Scientist: The target is an invasion associated locus B family protein from Hyphomicrobium: MMALRSIPTLICSAVALLWATPLSAQSADGAVEKGRYGQWIVHQSAGDDPKICFAASQPQTKEPAGANRSAIVFYVSAWPKDGIKSEVSIKLGYPIRPDSPVAVEVGTDEFQLFAKDDRAYVADATDELKLIEALKKGNAVVVKATSARGTQTTDTYSLQGISRALQEMASACP
The starting minibinder is: MRRPPSEIEELIFDRMRNRLYEFKNGLSPFSEEEAKRLKPYLDKMEKFYYEEGITDEEFEEFLKFFQ

Structure prediction before any mutation:
């Protein structure tokens, strides 16, 4: 007549190895995330007198697909001590061909940047201000470059949220 | 303890490299003495990128030229 069934008590051991959160790891270099605005993320250096703030985004599309590249990032940075409110720098993820300018396109506006190792910069301050204004008005920015090995790349970034990101950056690093 | 550079440290390093480049082309605000002192720290940071990592002490010495 009817067997008594014991309910098995299964104790699941929770693996709680890390008390550190991703947010703590994100601030390990002395950076604080100030906000996310569409595809743009604003960071500030730690402390009461920040040395740098930056807005950063990664491309939505990268051509050719599957190319072996390191990090690809579009930066706009503020450097309060140097009186710089918006400096453009672009990390291409490869050593750029030394004499090959980097083309930056926002709608019908075109800019040529100079290459230095794996990064591109705007040589002229007036052109940099024009590029910043174009970024605020545009929907996408297209970056075209050639690697030292001869590979041509085309990276497309969303400009959604950049105007709000640049406002936050200016507030964080006046 | 040697470690990879943070994103902020990379941006600071690259900006100081640009200032040294501008010095060599007559555009940098650095004096000749400041440029001579900056060069060894830039060489360490390049080695860190590609080879060994940096210490907090090495980066703090580098920041003196940013200030």
């Amino acid at each position: 007549m009817m067997a008594l069934r014991s309910i098995p008590t299964l104790i699941c051991s929770a693996v709680a190895l890390l008390w550190a959160t991703p947010l703590s790891a994100q601030s390990a270099d002395g950076a604080v995330e100030k906000g996310r605005y569409g595809q743009w993320i604003v960071h500030q250096s730690a402390g009461d007198d920040p040395k740098i703030c930056f807005a950063a985004s990664q491309p939505q599309t990268k051509e050719p697909a599957g190319a072996n590249r390191s990090a690809i990032v579009f930066y706009v940075s503020a450097w309060p001590k140097d009186g710089i409110k918006s400096e453009v720098s672009i990390k291409l993820g490869y050593p750029i061909r030394p004499d090959s300018p980097v083309a930056v396109e926002v709608g019908t506006d075109e800019f040529q940047l100079f290459a230095k190792d794996d990064r591109a910069y705007v040589a002229d301050a007036t052109d940099e201000l024009k590029l910043i204004e174009a970024l605020k008005k545009g929907n996408a920015v297209v970056v075209k470059a050639t690697s030292a090995r001869g590979t041509q790349t085309t990276d497309t970034y969303s400009l959604q949220g950049i105007s709000r990101a640049l406002q936050e950056m200016a507030s964080a690093c006046p | 303890m040697r470690r990879p550079p943070s994103e902020i440290e990379e941006l600071i390093f690259d900006r100081m490299r640009n200032r040294l480049y501008e010095f060599k082309n007559g555009l940098s605000p650095f004096s000749e003495e400041e440029a001579k002192r900056l060069k060894p720290y830039l060489d360490k940071m390049e080695k860190f990128y590609y080879e060994e990592g940096i210490t907090d002490e090495e980066f703090e010495e580098f920041l003196k030229f940013f200030q």
How does it sit?

Colleague: Its first helix lies across the target's strands. Binder Ile8, Leu11 and Ile12 cover a hydrophobic patch including target Ile52, Phe54 and Trp79. Binder Glu10 pairs with target Lys91 and Arg119, and binder Arg15 with target Asp82 and Glu87. All structures and binding effects here are computed, not measured.

Scientist: Quick check on I8Y+I12L+D14M: gain, loss, or wash?

Colleague: A predicted loss. The substitutions alter hydrophobic packing and remove an acid paired with target Arg119, but the variant cannot be placed reliably, so the cause is unclear.

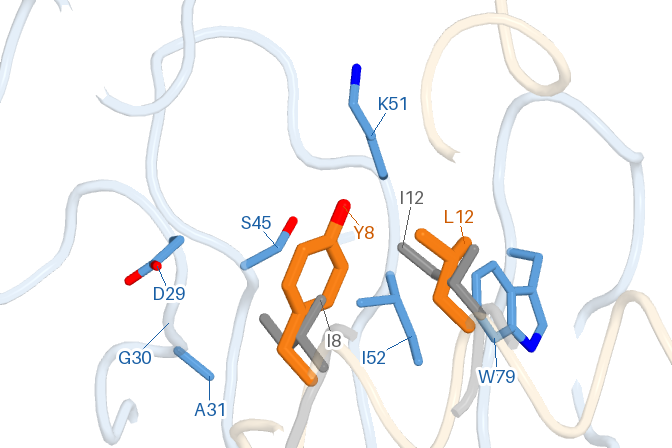
I8Y and I12L near target Ile52 and Trp79, with old side chains gray, new ones orange and target residues blue. These views use one predicted model apiece and draw its polar contacts as dashes; the text counts only contacts that most of the models share.

Scientist: Is D14M+R17Q+L27K expected to enhance or reduce affinity?

Colleague: It is expected to enhance it, and becomes the running best. In a shifted pose, binder Met14 trades the salt bridge for packing against target Tyr75, Arg119 and Tyr121. Binder Gln17 hydrogen-bonds to target Asp117 and Tyr121, while binder Lys27 has no lasting contact. Broader packing may outweigh the lost charge pairs.

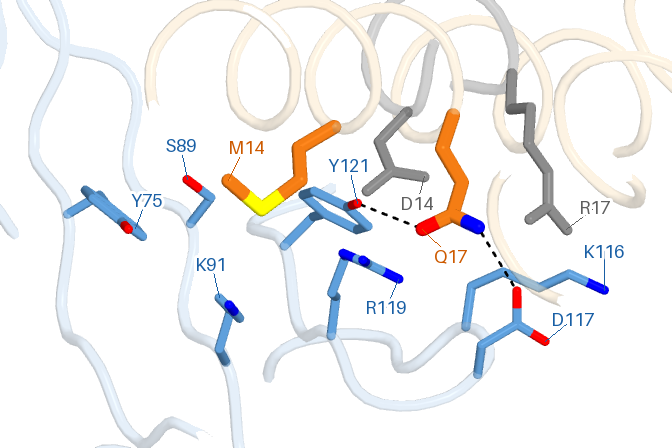
D14M and R17Q near target Tyr75, Asp117, Arg119 and Tyr121.

Scientist: Pick a word for binding with R3H+L11E+E46V: stronger or weaker?

Colleague: Much weaker, by prediction, with no dependable pose. Binder Leu11 normally nestles against target Phe54, Tyr75 and Trp79, where a charge is probably costly. Binder Glu46's bridge to target Arg119 is also removed.

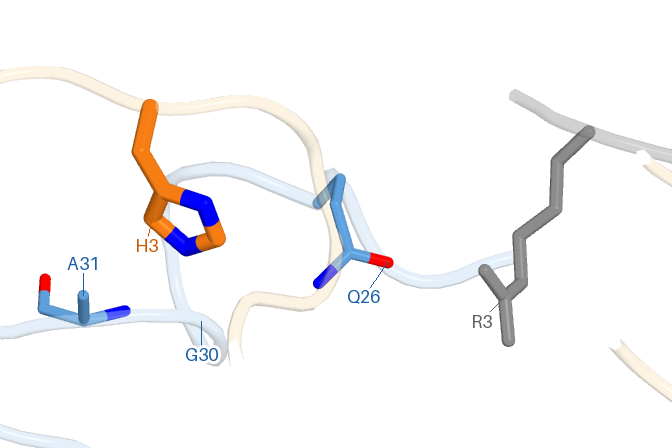
R3H near target Gln26, with the variant laid onto the earlier pose.

Scientist: Would the binder bind better or worse after M14D?

Colleague: Worse, the predictions say. Aspartate regains the salt bridge to target Arg119 but loses target Tyr75, and the pose shifts. This lone reversal suggests that methionine's nonpolar reach matters more than the charge.

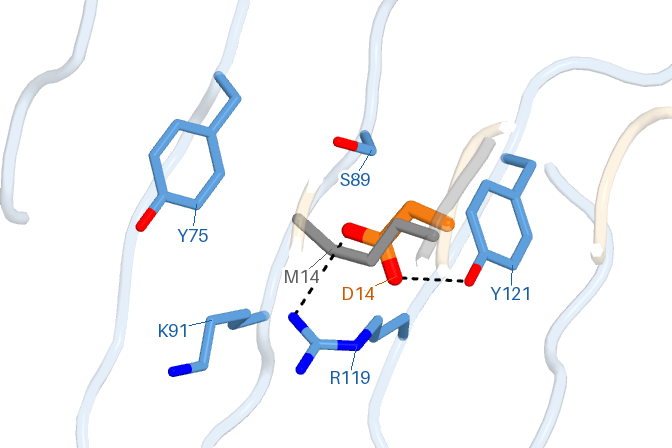
M14D near target Tyr75, Arg119 and Tyr121.

Scientist: Is E10A a stronger or weaker binder than the running best?

Colleague: Far weaker, as modelled. Alanine cannot keep the salt bridge to target Lys91, and no convincing pose emerges, so binder Glu10 probably anchors the helix.

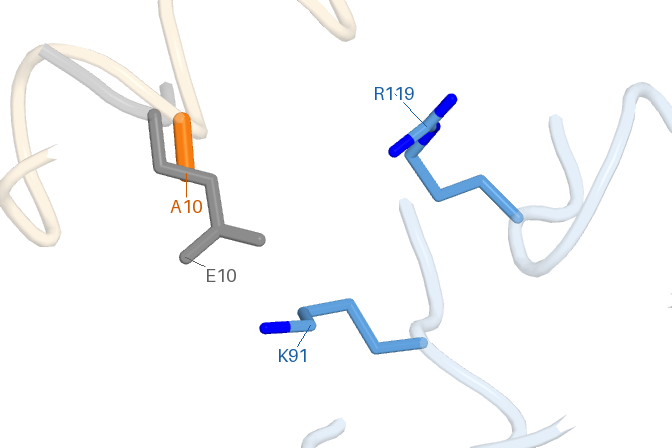
E10A near target Lys91 and Arg119.

Scientist: How does Q17K+Y49I+F66L alter the interaction?

Colleague: The predicted interaction is diminished. Binder Lys17 pairs with target Asp117, but loses target Tyr121 and approaches target Lys116, a like charge. Binder Leu66 gives up the ring's packing against target Pro50 and Trp79, and binder Ile49 has no stable partner.

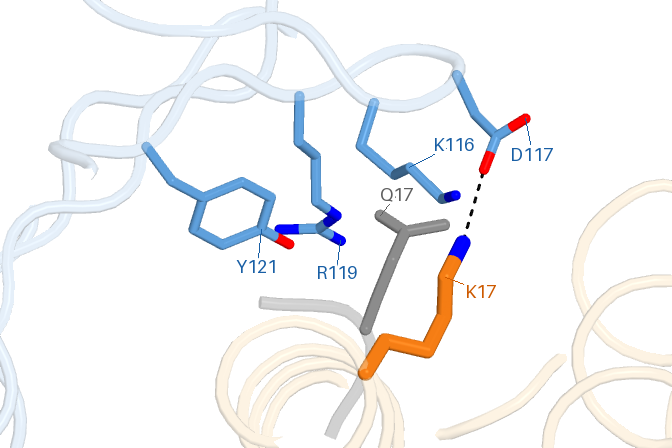
Q17K near target Lys116, Asp117 and Tyr121.

Scientist: S6D+E46Y+F66W: gain, loss, or wash?

Colleague: A computed wash, so it is not kept. Binder Asp6 reaches target Asp29, and binder Trp66 still meets target Trp79, but binder Tyr46 forfeits the bridge to target Arg119. These changes may cancel.

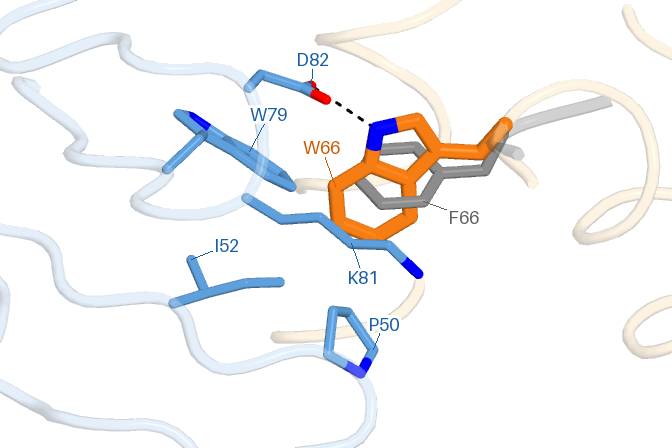
F66W near target Pro50, Trp79 and Asp82.

Scientist: Should P4Y+S6A+F66H enhance or reduce affinity?

Colleague: A large reduction is expected, with the placement uncertain. Of the replaced binder residues, only Phe66 holds the target steadily. Histidine may be too polar beside target Trp79, though losing proline could also loosen the binder's opening loop.

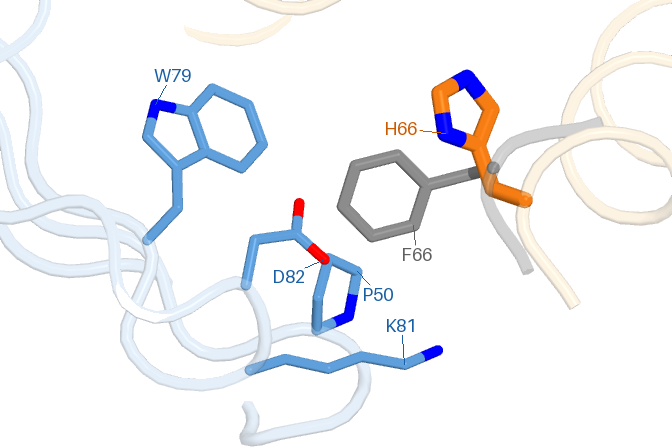
F66H near target Pro50 and Trp79, with the variant laid onto the earlier pose.

Scientist: Which word fits E10Y+M14V+Q17D: stronger or weaker?

Colleague: Predicted binding is much weaker, without a trustworthy pose. Losing the acid facing target Lys91 could suffice, as E10A suggests, so the other substitutions cannot be judged.

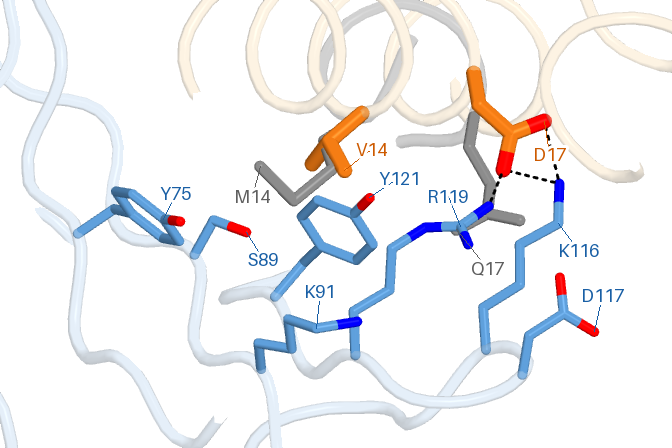
Q17D and M14V near target Tyr75, Asp117 and Tyr121.

Scientist: Would binding be better or worse after P40E?

Colleague: Better, as computed, and it is carried forward. Neither residue engages the target steadily, so contacts don't explain it. Replacing proline may stabilize the binder's second helix.

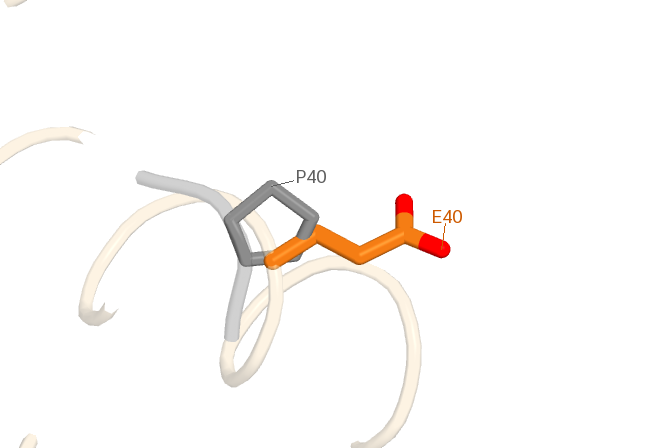
P40E, with no target residue close enough to draw.

Scientist: Is I12L+F13Y+N18K stronger or weaker than the running best?

Colleague: About on par in the predictions, and not adopted. Binder Lys18 gains salt bridges to target Glu87 and Glu128, and binder Tyr13 keeps the packing against target Arg119. However, binder positions 12 and 66 lose target Pro50, perhaps offsetting the gains.

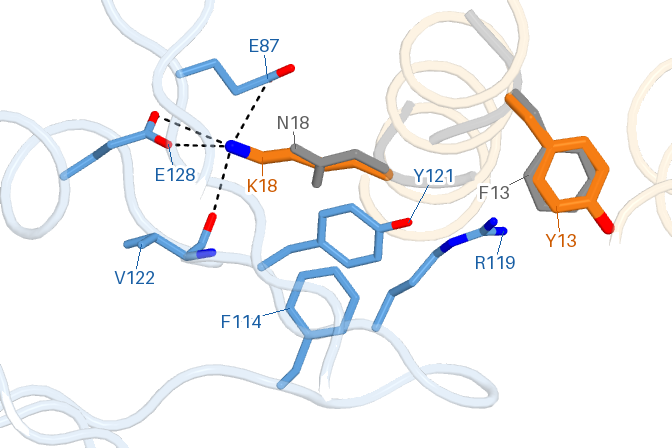
N18K and F13Y near target Glu87, Arg119 and Glu128.

Scientist: What does R15F+R19Y+Y21Q do to the interaction?

Colleague: It diminishes the modelled interaction. The pose is different: binder Phe15 enters the hydrophobic patch, binder Tyr19 meets target Trp79, and binder Gln21 loses target Phe114 and Ala123. The new packing apparently fails to repay that loss and binder Arg15's salt bridges.

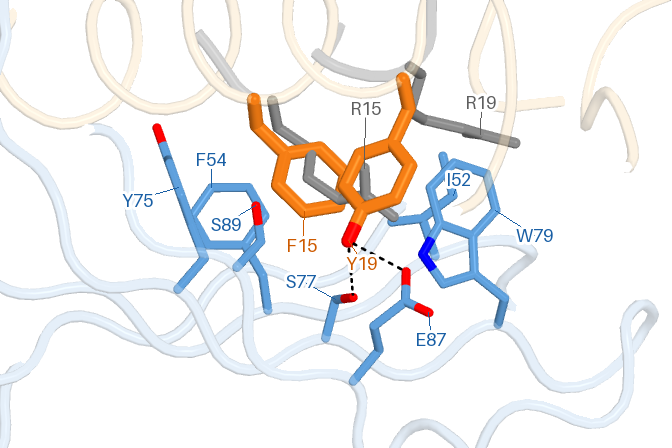
R15F and R19Y near target Phe54, Trp79 and Glu87, with the old binder laid onto the new pose.

Scientist: Quick check on I8Y+N18K+P29S: gain, loss, or wash?

Colleague: A predicted gain, and the new running best. Binder Tyr8 packs against target Gly30, Ser45 and Ile52 and hydrogen-bonds to target Pro50's backbone. Binder Lys18 again bridges target Glu87 and Glu128, while binder Ser29 stays off the interface. Both I8Y and N18K appear in earlier variants that bring no gain, so context seems to matter.

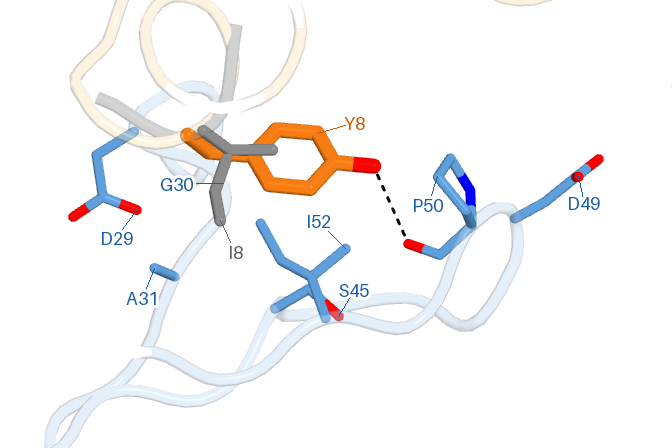
I8Y near target Gly30, Ser45, Pro50 and Ile52.

Scientist: Is M14G+Q17K+Y21E expected to raise or lower affinity?

Colleague: It is expected to lower it sharply. Binder Gly14 keeps only a backbone hydrogen bond to target Tyr121, binder Lys17 trades its hydrogen bonds for a bridge to target Asp117, and binder Glu21 loses target Ala123. Glycine may also destabilize the helix.

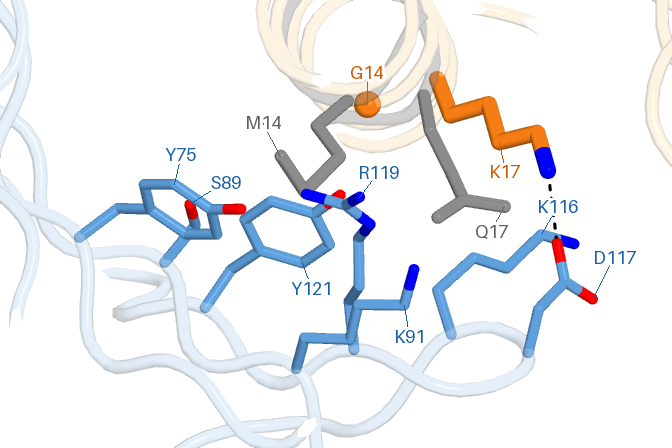
M14G and Q17K near target Tyr75, Asp117 and Tyr121.

Scientist: Choose a word for Y8F+M14L+L63V: stronger or weaker?

Colleague: Far weaker, by prediction. Binder Phe8 lacks the hydroxyl for bonding to target Pro50, and binder Leu14 loses target Tyr75 and Lys91. Binder Gln17 also sheds hydrogen bonds, while position 63 still only grazes the target. The blame cannot be divided.

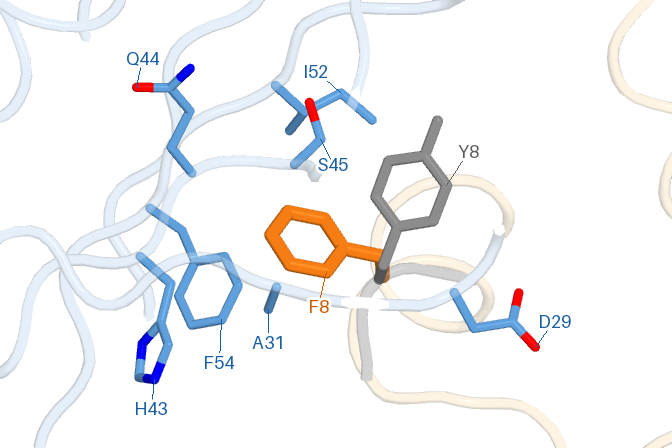
Y8F near target His43, Ile52 and Phe54.

Scientist: Would it bind better or worse after F13Y+E60K+F62L?

Colleague: Better, as modelled, and all are kept. Binder Tyr13 now rests against target Arg119, with which binder Glu10 regains a salt bridge. Binder Lys60 and Leu62, in the third helix, have no regular target partners but may act through the fold, so F13Y cannot take sole credit.

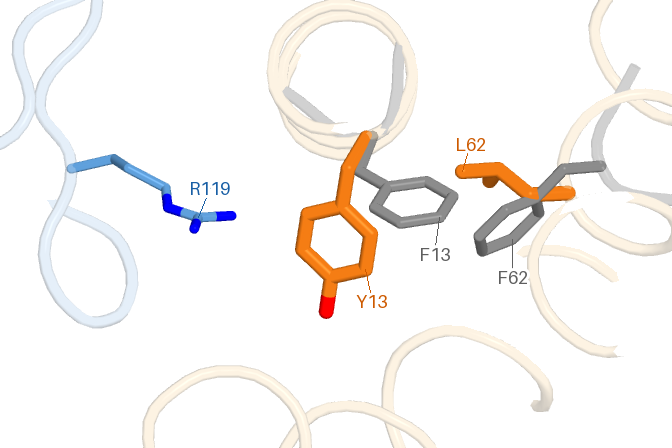
F13Y and F62L, with target Arg119.

Scientist: Is I12L+F66G+Q67E stronger or weaker than the running best?

Colleague: It is predicted to be far weaker. Binder Gly66 loses target Pro50 and Trp79, binder Leu12 and Tyr8 also let go of that proline, and binder Glu67 loses the backbone bond to target Lys81. The missing ring is a plausible cause, though not an isolated one.

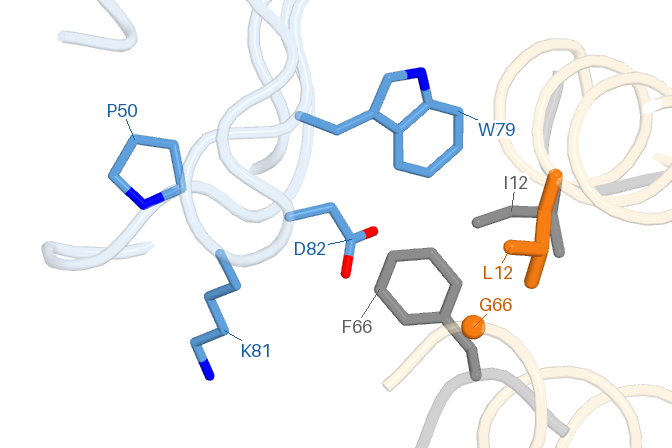
F66G and I12L near target Pro50, Trp79 and Asp82.

Scientist: Which design comes out best overall?

Colleague: The one combining D14M+R17Q+L27K, P40E, I8Y+N18K+P29S and F13Y+E60K+F62L. It has a confidently modelled interface and is predicted to bind far better than the start: MRRPPSEYEELIYMRMQKRLYEFKNGKSSFSEEEAKRLKEYLDKMEKFYYEEGITDEEFKELLKFFQ

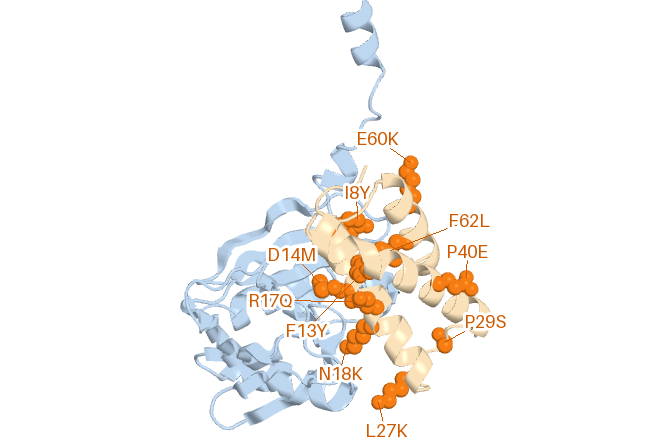
The final complex, with the target pale blue, the binder pale orange and side chains that differ from the start as orange spheres.

Scientist: So what does this target want from a binder?

Colleague: The predictions favor a helix that combines nonpolar packing with well-placed charges. Single substitutions give the clearest interface evidence: glutamate at binder position 10 for target Lys91, and methionine at 14 for target Tyr75, Arg119 and Tyr121. Away from the interface, they favor glutamate over proline at 40.

Combined substitutions point to hydrophobic residues at binder positions 11 and 12 and a large aromatic at 66, around target Trp79. They also favor binder Tyr8 for target Pro50's backbone, neutral Gln17 for target Asp117 and Tyr121, Tyr21 for target Phe114, and positive residues at 15 and 18 for target Glu87.

They argue against a charge at binder position 11, lysine at 17, and glycine at 14 or 66. An added salt bridge is no guarantee of better predicted binding, especially when it costs packing.